# Side-chain requirements of a minibinder against a bacterial antitoxin

The target is a bacterial antitoxin: MDAFTIRDLRERTGDLIRDAEQGKLSVITKHGQPVFVAVPFDEALLKEGVGVALAVKLFDDEVVSIGKAARIAGMPQGEFIDHLGALKIPVVRYGKEELQRELAAFE

The starting minibinder is: ENYEKDRIRFTEEIEELEDEVRYLKRIAEGDDAEIAKKFLRALKRLDREINSPSTWTKALVKRLEKKVAKMKKLVSGFKELVLAYNQ

The predicted pose of the binder on its target:
Amino acid sequence: MDAFTIRDLRERTGDLIRDAEQGKLSVITKHGQPVFVAVPFDEALLKEGVGVALAVKLFDDEVVSIGKAARIAGMPQGEFIDHLGALKIPVVRYGKEELQRELAAFE
Amino acid sequence: ENYEKDRIRFTEEIEELEDEVRYLKRIAEGDDAEIAKKFLRALKRLDREINSPSTWTKALVKRLEKKVAKMKKLVSGFKELVLAYNQ
């Protein structure tokens, strides 16, 4: 996800459009504070609405956890995981045993 | 060959991961808090690997890059595990 200032909206509009055409979210900031998010107008937005489309892109960009993404989407976490699967977006989930096993390599 | 920029970058990345794991430890319950402690030990060990060598090589940089990248993925996975129970 790329960040654009208010000045960037006037001077880098082409970059913002190109990012959206590539399916990237952009956050617009004023004085370093987020003001709004530009969501690509794609098939997901048309079919699922902005809430679900935003949640998917925020999760895919690793901006939010799976649980928070599900809440943004307005659906139970299990249903949201199924939705991600239908979109072929990988959900990397580590169990406690897997994490501990992987950490052993750092010993 | 000037590898000081790489050392600083790796050190900063580890410090950020340590801060995130310390936060997750504070909100974690039960076994998750023990897992957080294991993460902190692994991060401390990796920090020593970054700051112990007196001689840096391109091979060392590549090895440390892979280890730091793997640790980032594991911390992200731990974050998802912990935050799933906060909502």
């Amino acid at each position: 996800m790329d960040a654009f200032t208010i000045r960037d909206l006037r001077e880098r509009t082409g970059d913002l459009i190109r990012d959206a055409e590539q399916g990237k979210l952009s956050v617009i900031t004023k004085h370093g504070q987020p003001v709004f998010v530009a969501v690509p107008f794609d098939e997901a937005l048309l079919k699922e609405g902005v809430g679900v489309a935003l949640a998917v892109k925020l999760f895919d960009d690793e901006v939010v956890s799976i649980g928070k993404a599900a809440r943004i989407a307005g659906m139970p976490q299990g249903e949201f995981i199924d939705h991600l699967g239908a979109l072929k977006i990988p959900v990397v989930r580590y169990g406690k045993e897997e994490l501990q096993r992987e950490l052993a390599a750092f010993e | 060959e000037n590898y000081e920029k790489d050392r600083i970058r790796f050190t900063e990345e580890i410090e950020e991961l340590e801060d995130e794991v310390r936060y997750l430890k504070r909100i974690a319950e039960g076994d998750d808090a023990e897992i957080a402690k294991k993460f902190l030990r692994a991060l401390k060990r990796l920090d020593r690997e970054i700051n112990s060598p007196s001689t840096w090589t391109k091979a060392l940089v590549k090895r440390l890059e892979k280890k730091v990248a793997k640790m980032k993925k594991l911390v992200s996975g731990f974050k998802e595990l912990v935050l799933a129970y906060n909502q």

All structures and binding changes described here are a model's predictions, not measurements.

## 1. Asp31Glu

Asp31, in the binder's second helix, only grazes target Lys96. The prediction places Asp31Glu level with the incumbent, the starting design, which is retained. The longer side chain also brushes target Gln100, but both contacts seem too marginal to matter.

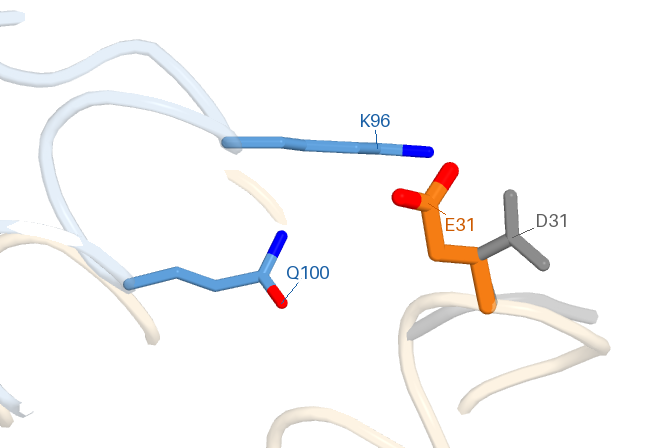
Asp31Glu beside target Lys96 and Gln100, with the old side chain in gray overlaid on the new pose, the new one in orange and target residues in blue. The close-ups each come from a single predicted structure, whose polar contacts are dashed; the text follows the consensus of the predictions, so the two can differ.

## 2. Leu74Asp

Leu74, in the binder's third helix, rests against target Tyr94, Leu99 and Glu102. Leu74Asp is predicted to be unfavorable and is discarded. The candidate cannot be placed reliably on the target. Aspartate probably removes hydrophobic packing while bringing a negative charge close to Glu102.

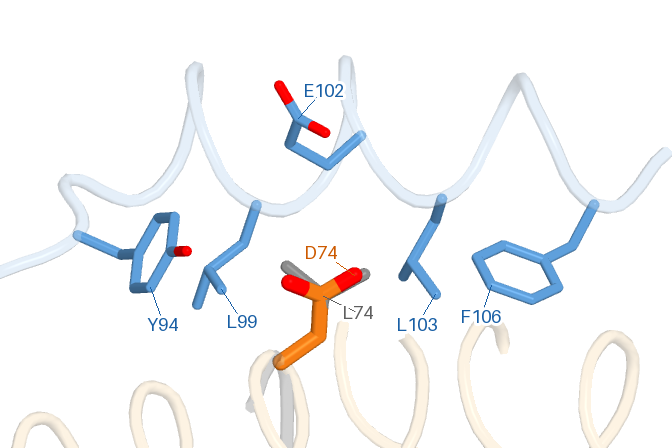
Leu74Asp superimposed on the earlier pose, among target Tyr94, Leu99, Glu102, Leu103 and Phe106.

## 3. Arg45Lys, Met71Phe and Leu74Phe

Binder Arg45, in helix 2, contacts target Glu107. In helix 3, Met71 meets target Leu103 and Phe106, while Leu74 meets target Tyr94, Leu99 and Glu102. The candidate loses predicted affinity, so the incumbent stays. Its binding geometry is uncertain. Two rigid rings may crowd a surface suited to aliphatic chains, although no mutation can be blamed individually.

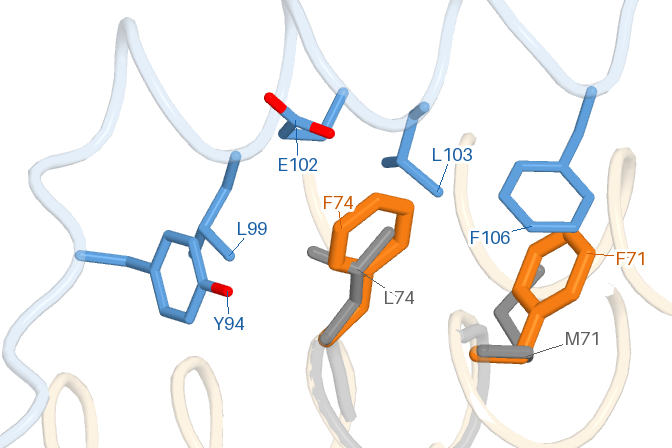
Met71Phe and Leu74Phe superimposed on the earlier pose, with target Tyr94, Leu99, Glu102, Leu103 and Phe106.

## 4. Arg45Lys, Ala69Leu and Ser76Asn

Binder Arg45 lies against target Glu107, whereas Ala69 and Ser76, in helix 3, make no lasting contact. Carrying these mutations, the binder is expected to bind better than the incumbent and replaces it.

The binder shifts on the target. Its Lys45 touches target Phe106 and Glu107, hydrogen-bonding to the latter's backbone. Its Leu69 reaches target Gln77 and Ile81, and its Asn76 hydrogen-bonds to the backbone of target Val91. Binder Lys72 now meets target Gly78 and forms a salt bridge with Asp82, while binder Lys73 hydrogen-bonds to target Gln77. The broader interface plausibly explains the gain, which belongs to the mutations jointly.

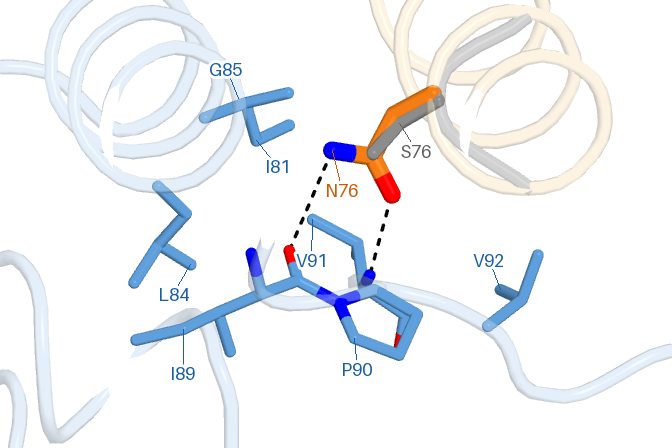
Ser76Asn, with the old binder overlaid on the new pose, near target Ile81, Ile89, Pro90 and Val91.

## 5. Ile35Arg

Binder Ile35, in helix 2, leans on target Lys96 and Gln100. The computed verdict on Ile35Arg is inconsequential, and isoleucine stays. Arginine still contacts Lys96, bringing like charges together. Binder Phe39 gains contact with target Leu99, but binder Lys38 loses its hydrogen bond to target Gln100, and binder Lys45 leaves target Phe106. These changes may roughly cancel.

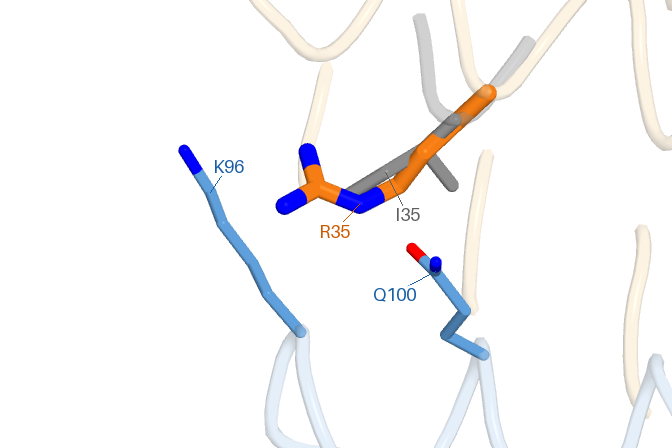
Ile35Arg beside target Lys96 and Gln100.

## 6. Lys67Arg, Lys70Arg and Leu83Glu

In binder helix 3, Lys67 skims target Phe106, while Lys70 rests on that ring and forms a salt bridge with target Glu102. Leu83, in a binder loop, has no stable partner. Modelling ranks the candidate above the incumbent, and all three mutations are kept.

Arg67 settles against Phe106 and hydrogen-bonds to the backbone of target Ala105. Arg70 preserves the lysine's interactions, and Glu83 just reaches target Lys88. Arginine's reach and hydrogen-bond donors may help at position 67, but that contribution is not isolated.

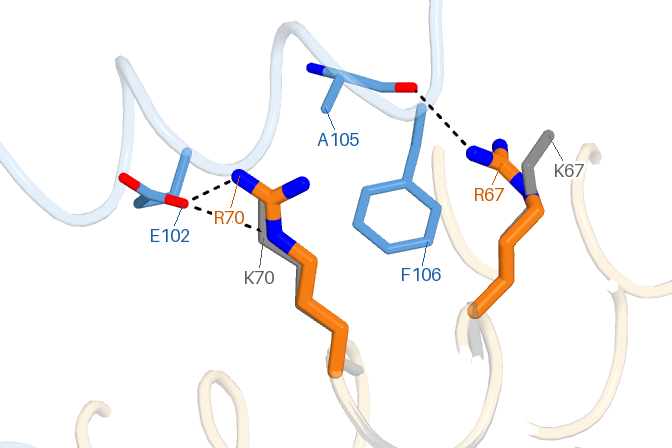
Lys67Arg and Lys70Arg with target Glu102, Ala105 and Phe106.

## 7. Leu81Ala

Binder Leu81, late in helix 3, covers target Gly95 and Lys96. The modelled effect of Leu81Ala is unfavorable, so leucine remains. Alanine keeps no persistent contact, presumably because a methyl group cannot span the gap.

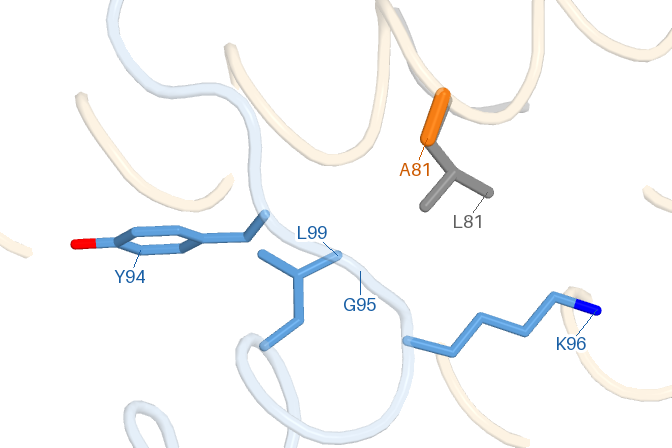
Leu81Ala opposite target Tyr94, Gly95, Lys96 and Leu99.

## 8. Lys73Met

Binder Lys73, in helix 3, hydrogen-bonds to target Gln77 and lies across target Ile81 and Val91. Lys73Met gains predicted affinity and becomes the incumbent. Methionine retains Ile81 and Val91 and adds target Val92. The bond to Gln77 disappears, as does that between binder Lys45 and the backbone of target Glu107. An uncharged, flexible chain apparently suits this hydrophobic patch well enough to outweigh those losses.

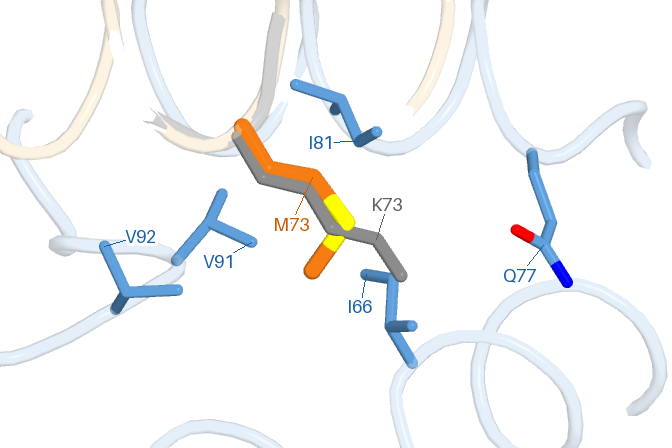
Lys73Met among target Ile66, Gln77, Ile81, Val91 and Val92.

## 9. Gly77Ala

Binder Gly77, in helix 3, makes glancing contact with target Val92. With Gly77Ala, the binder is expected to bind worse than the incumbent, and glycine is retained. Alanine lightly touches target Val92 and Leu99, while binder Met73 loses Val92. With the neighboring residues unchanged, the added methyl may hinder close approach.

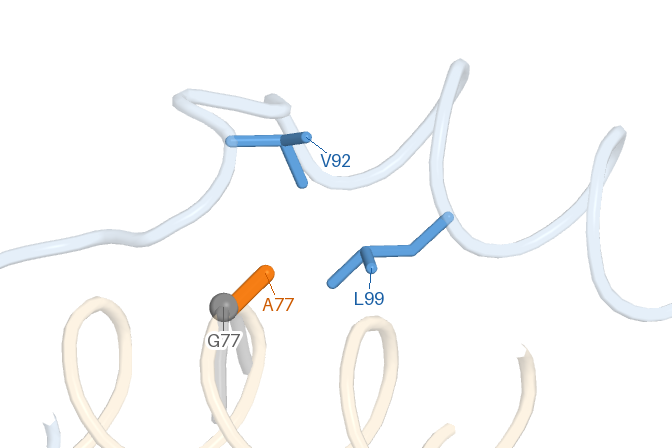
Gly77Ala near target Val92 and Leu99.

## 10. Lys72Arg

Binder Lys72, in helix 3, sits against target Gly78 and pairs with target Asp82. The prediction finds Lys72Arg severely detrimental, and it is dropped. No dependable pose emerges, so contacts cannot explain the loss. Since charge is conserved, the bulk or geometry of the guanidinium group may be responsible.

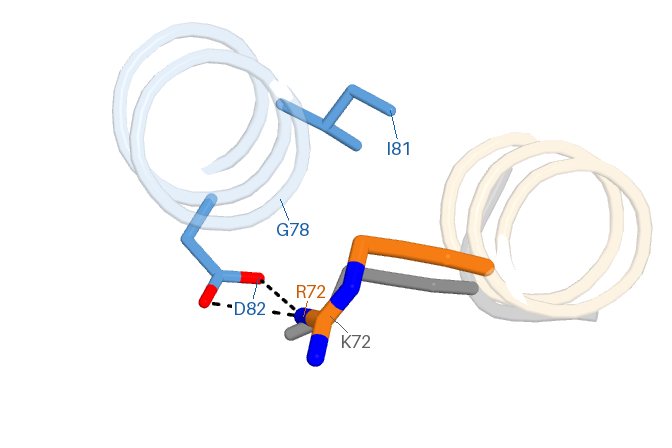
Lys72Arg with target Gly78, Ile81 and Asp82.

## 11. Glu80Met

Binder Glu80, in helix 3, contacts Lys88 and Pro90 in a target loop. The calculation puts Glu80Met above the incumbent, and it is carried forward. Methionine keeps the same partners, and binder Leu74 regains contact with target Leu99. A nonpolar chain may better match the proline ring and the lysine's hydrocarbon stem.

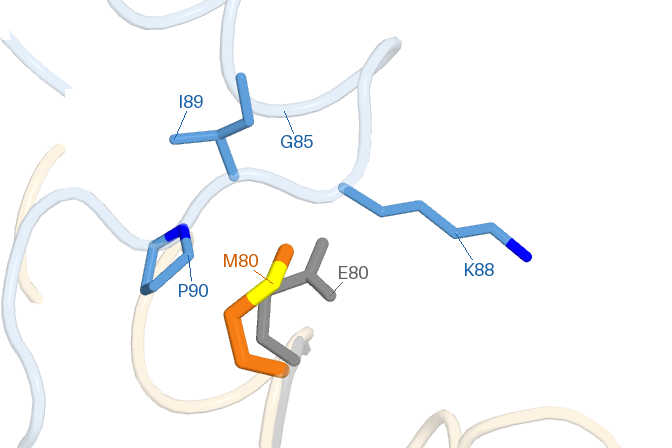
Glu80Met beside target Gly85, Lys88, Ile89 and Pro90.

## 12. Asp32Ser, Ala42Met and Met80Phe

In binder helix 2, Asp32 forms a salt bridge with target Lys96, and Ala42 grazes target Leu103 and Phe106. Binder Met80 rests on target Lys88 and Pro90. Together the mutations are predicted to be unfavorable, and none is kept.

Met42 engages target Leu103 and Glu107, Phe80 adds target Ile89, and binder Phe39, Arg67 and Leu74 also gain contacts. However, Ser32 forfeits the salt bridge, binder Lys38 releases target Gln100, and binder Lys45 no longer lies against target Glu107. The polar losses may outweigh the extra packing, though the individual effects are unresolved.

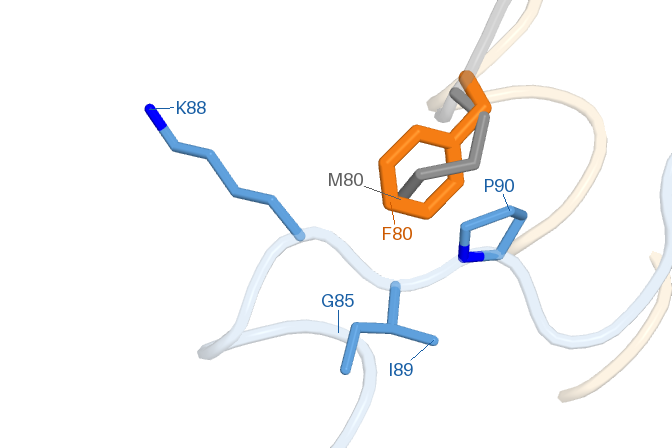
Met80Phe beside target Gly85, Lys88, Ile89 and Pro90.

## 13. Glu16Ala

Binder Glu16, in helix 1, lies near the similarly charged target Asp82. Glu16Ala leaves predicted affinity about the same and is not adopted. Alanine has no regular contact with the target, and any repulsion it relieves is probably weak.

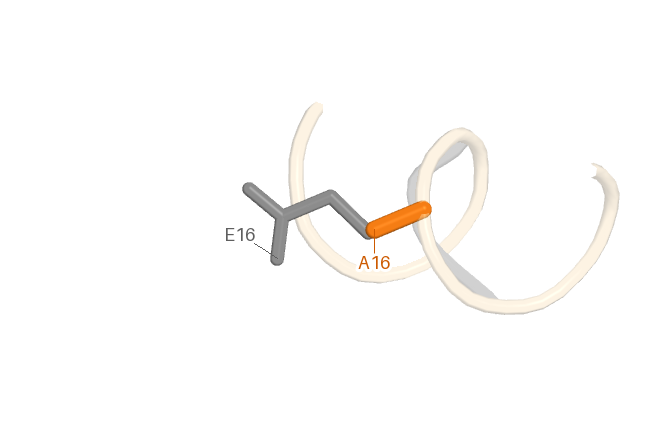
Glu16Ala, with no target residue near enough to be drawn.

## 14. Asp31Glu

In the current incumbent, binder Asp31 still only brushes target Lys96. Carrying Asp31Glu, the binder is expected to bind much as before, so aspartate stays. Glutamate again skims target Lys96 and Gln100, consistent with a peripheral position.

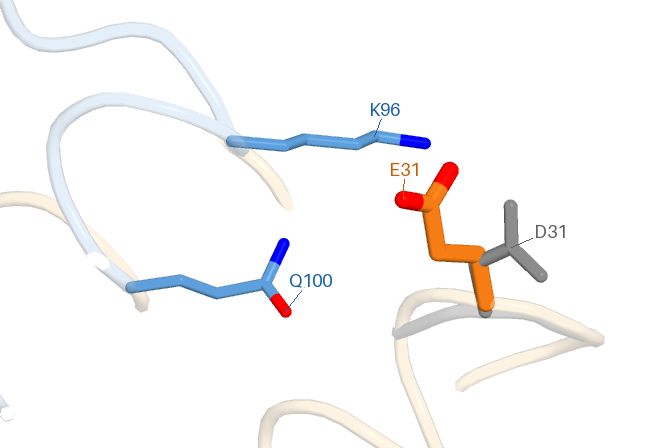
Asp31Glu near target Lys96 and Gln100.

## 15. Gly77Ala, Phe78Leu and Lys79Gln

Along binder helix 3, Gly77 grazes target Val92 and Leu99, Phe78 presses on Leu99, and Lys79 just reaches target Gly85. The combination is computed to be inconsequential, and the incumbent stands.

Ala77 and Leu78 both lie against Leu99, and Gln79 hydrogen-bonds to the Gly85 backbone. Binder Phe39 gains target Leu99, and binder Ala42 and Leu74 gain target Leu103, while binder Lys38 loses packing against target Gln100. Because Gly77Ala alone is unfavorable in candidate 9, its companion mutations, or the intervening Glu80Met, may compensate for it.

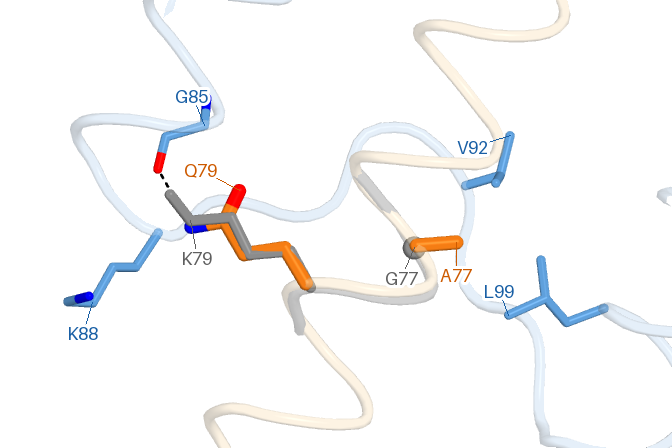
Gly77Ala and Lys79Gln with target Gly85, Lys88, Val92 and Leu99.

## 16. Leu69Phe

Binder Leu69, in helix 3, contacts target Gln77. The model judges Leu69Phe detrimental, and leucine is kept. The ring reaches target Ile66 and Ile81 as well as Gln77, but binder Asn76 loses contact with target Pro90. The added bulk may nudge the helix away from the target loop.

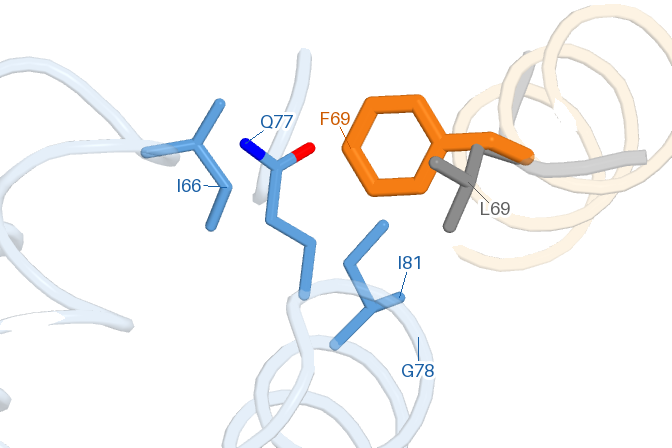
Leu69Phe among target Ile66, Gln77, Gly78 and Ile81.

## The resulting design and the target's preferences

The best design is candidate 11: ENYEKDRIRFTEEIEELEDEVRYLKRIAEGDDAEIAKKFLRALKKLDREINSPSTWTKALVKRLEKRVLRMKMLVNGFKMLVEAYNQ

It carries Arg45Lys, Lys67Arg, Ala69Leu, Lys70Arg, Lys73Met, Ser76Asn, Glu80Met and Leu83Glu. Its predicted binding is far better than that of the starting design, and its interface is modelled with confidence.

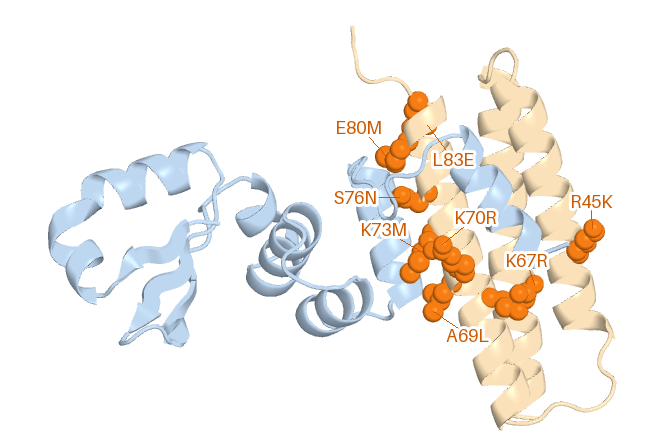
The final complex, with the target in pale blue, the binder in pale orange and side chains that differ from the start as orange spheres.

The predictions favor a long nonpolar face on binder helix 3. Its Met71, Leu74, Phe78 and Leu81 cover the target surface around Tyr94, Leu99, Leu103 and Phe106. Methionines at binder positions 73 and 80, each beneficial as a single mutation, extend this face onto the target loop from Lys88 to Val92.

Around that face, the favored design matches charges and backbone groups. Binder Lys72, Arg70 and Asp32 pair with target Asp82, Glu102 and Lys96, respectively. Binder Asn76 hydrogen-bonds to the backbone of target Ile89 and Val91, and binder Arg67 to that of target Ala105, although neither residue is tested alone.

The predictions disfavor arginine at binder position 72 most strongly, along with aspartate at 74, truncation to alanine at 81 and alanine introduced alone at 77. Every candidate that adds phenylalanine also fares worse, though only at position 69 is its effect isolated. Overall, they favor flexible nonpolar side chains that fit without disturbing the existing polar contacts.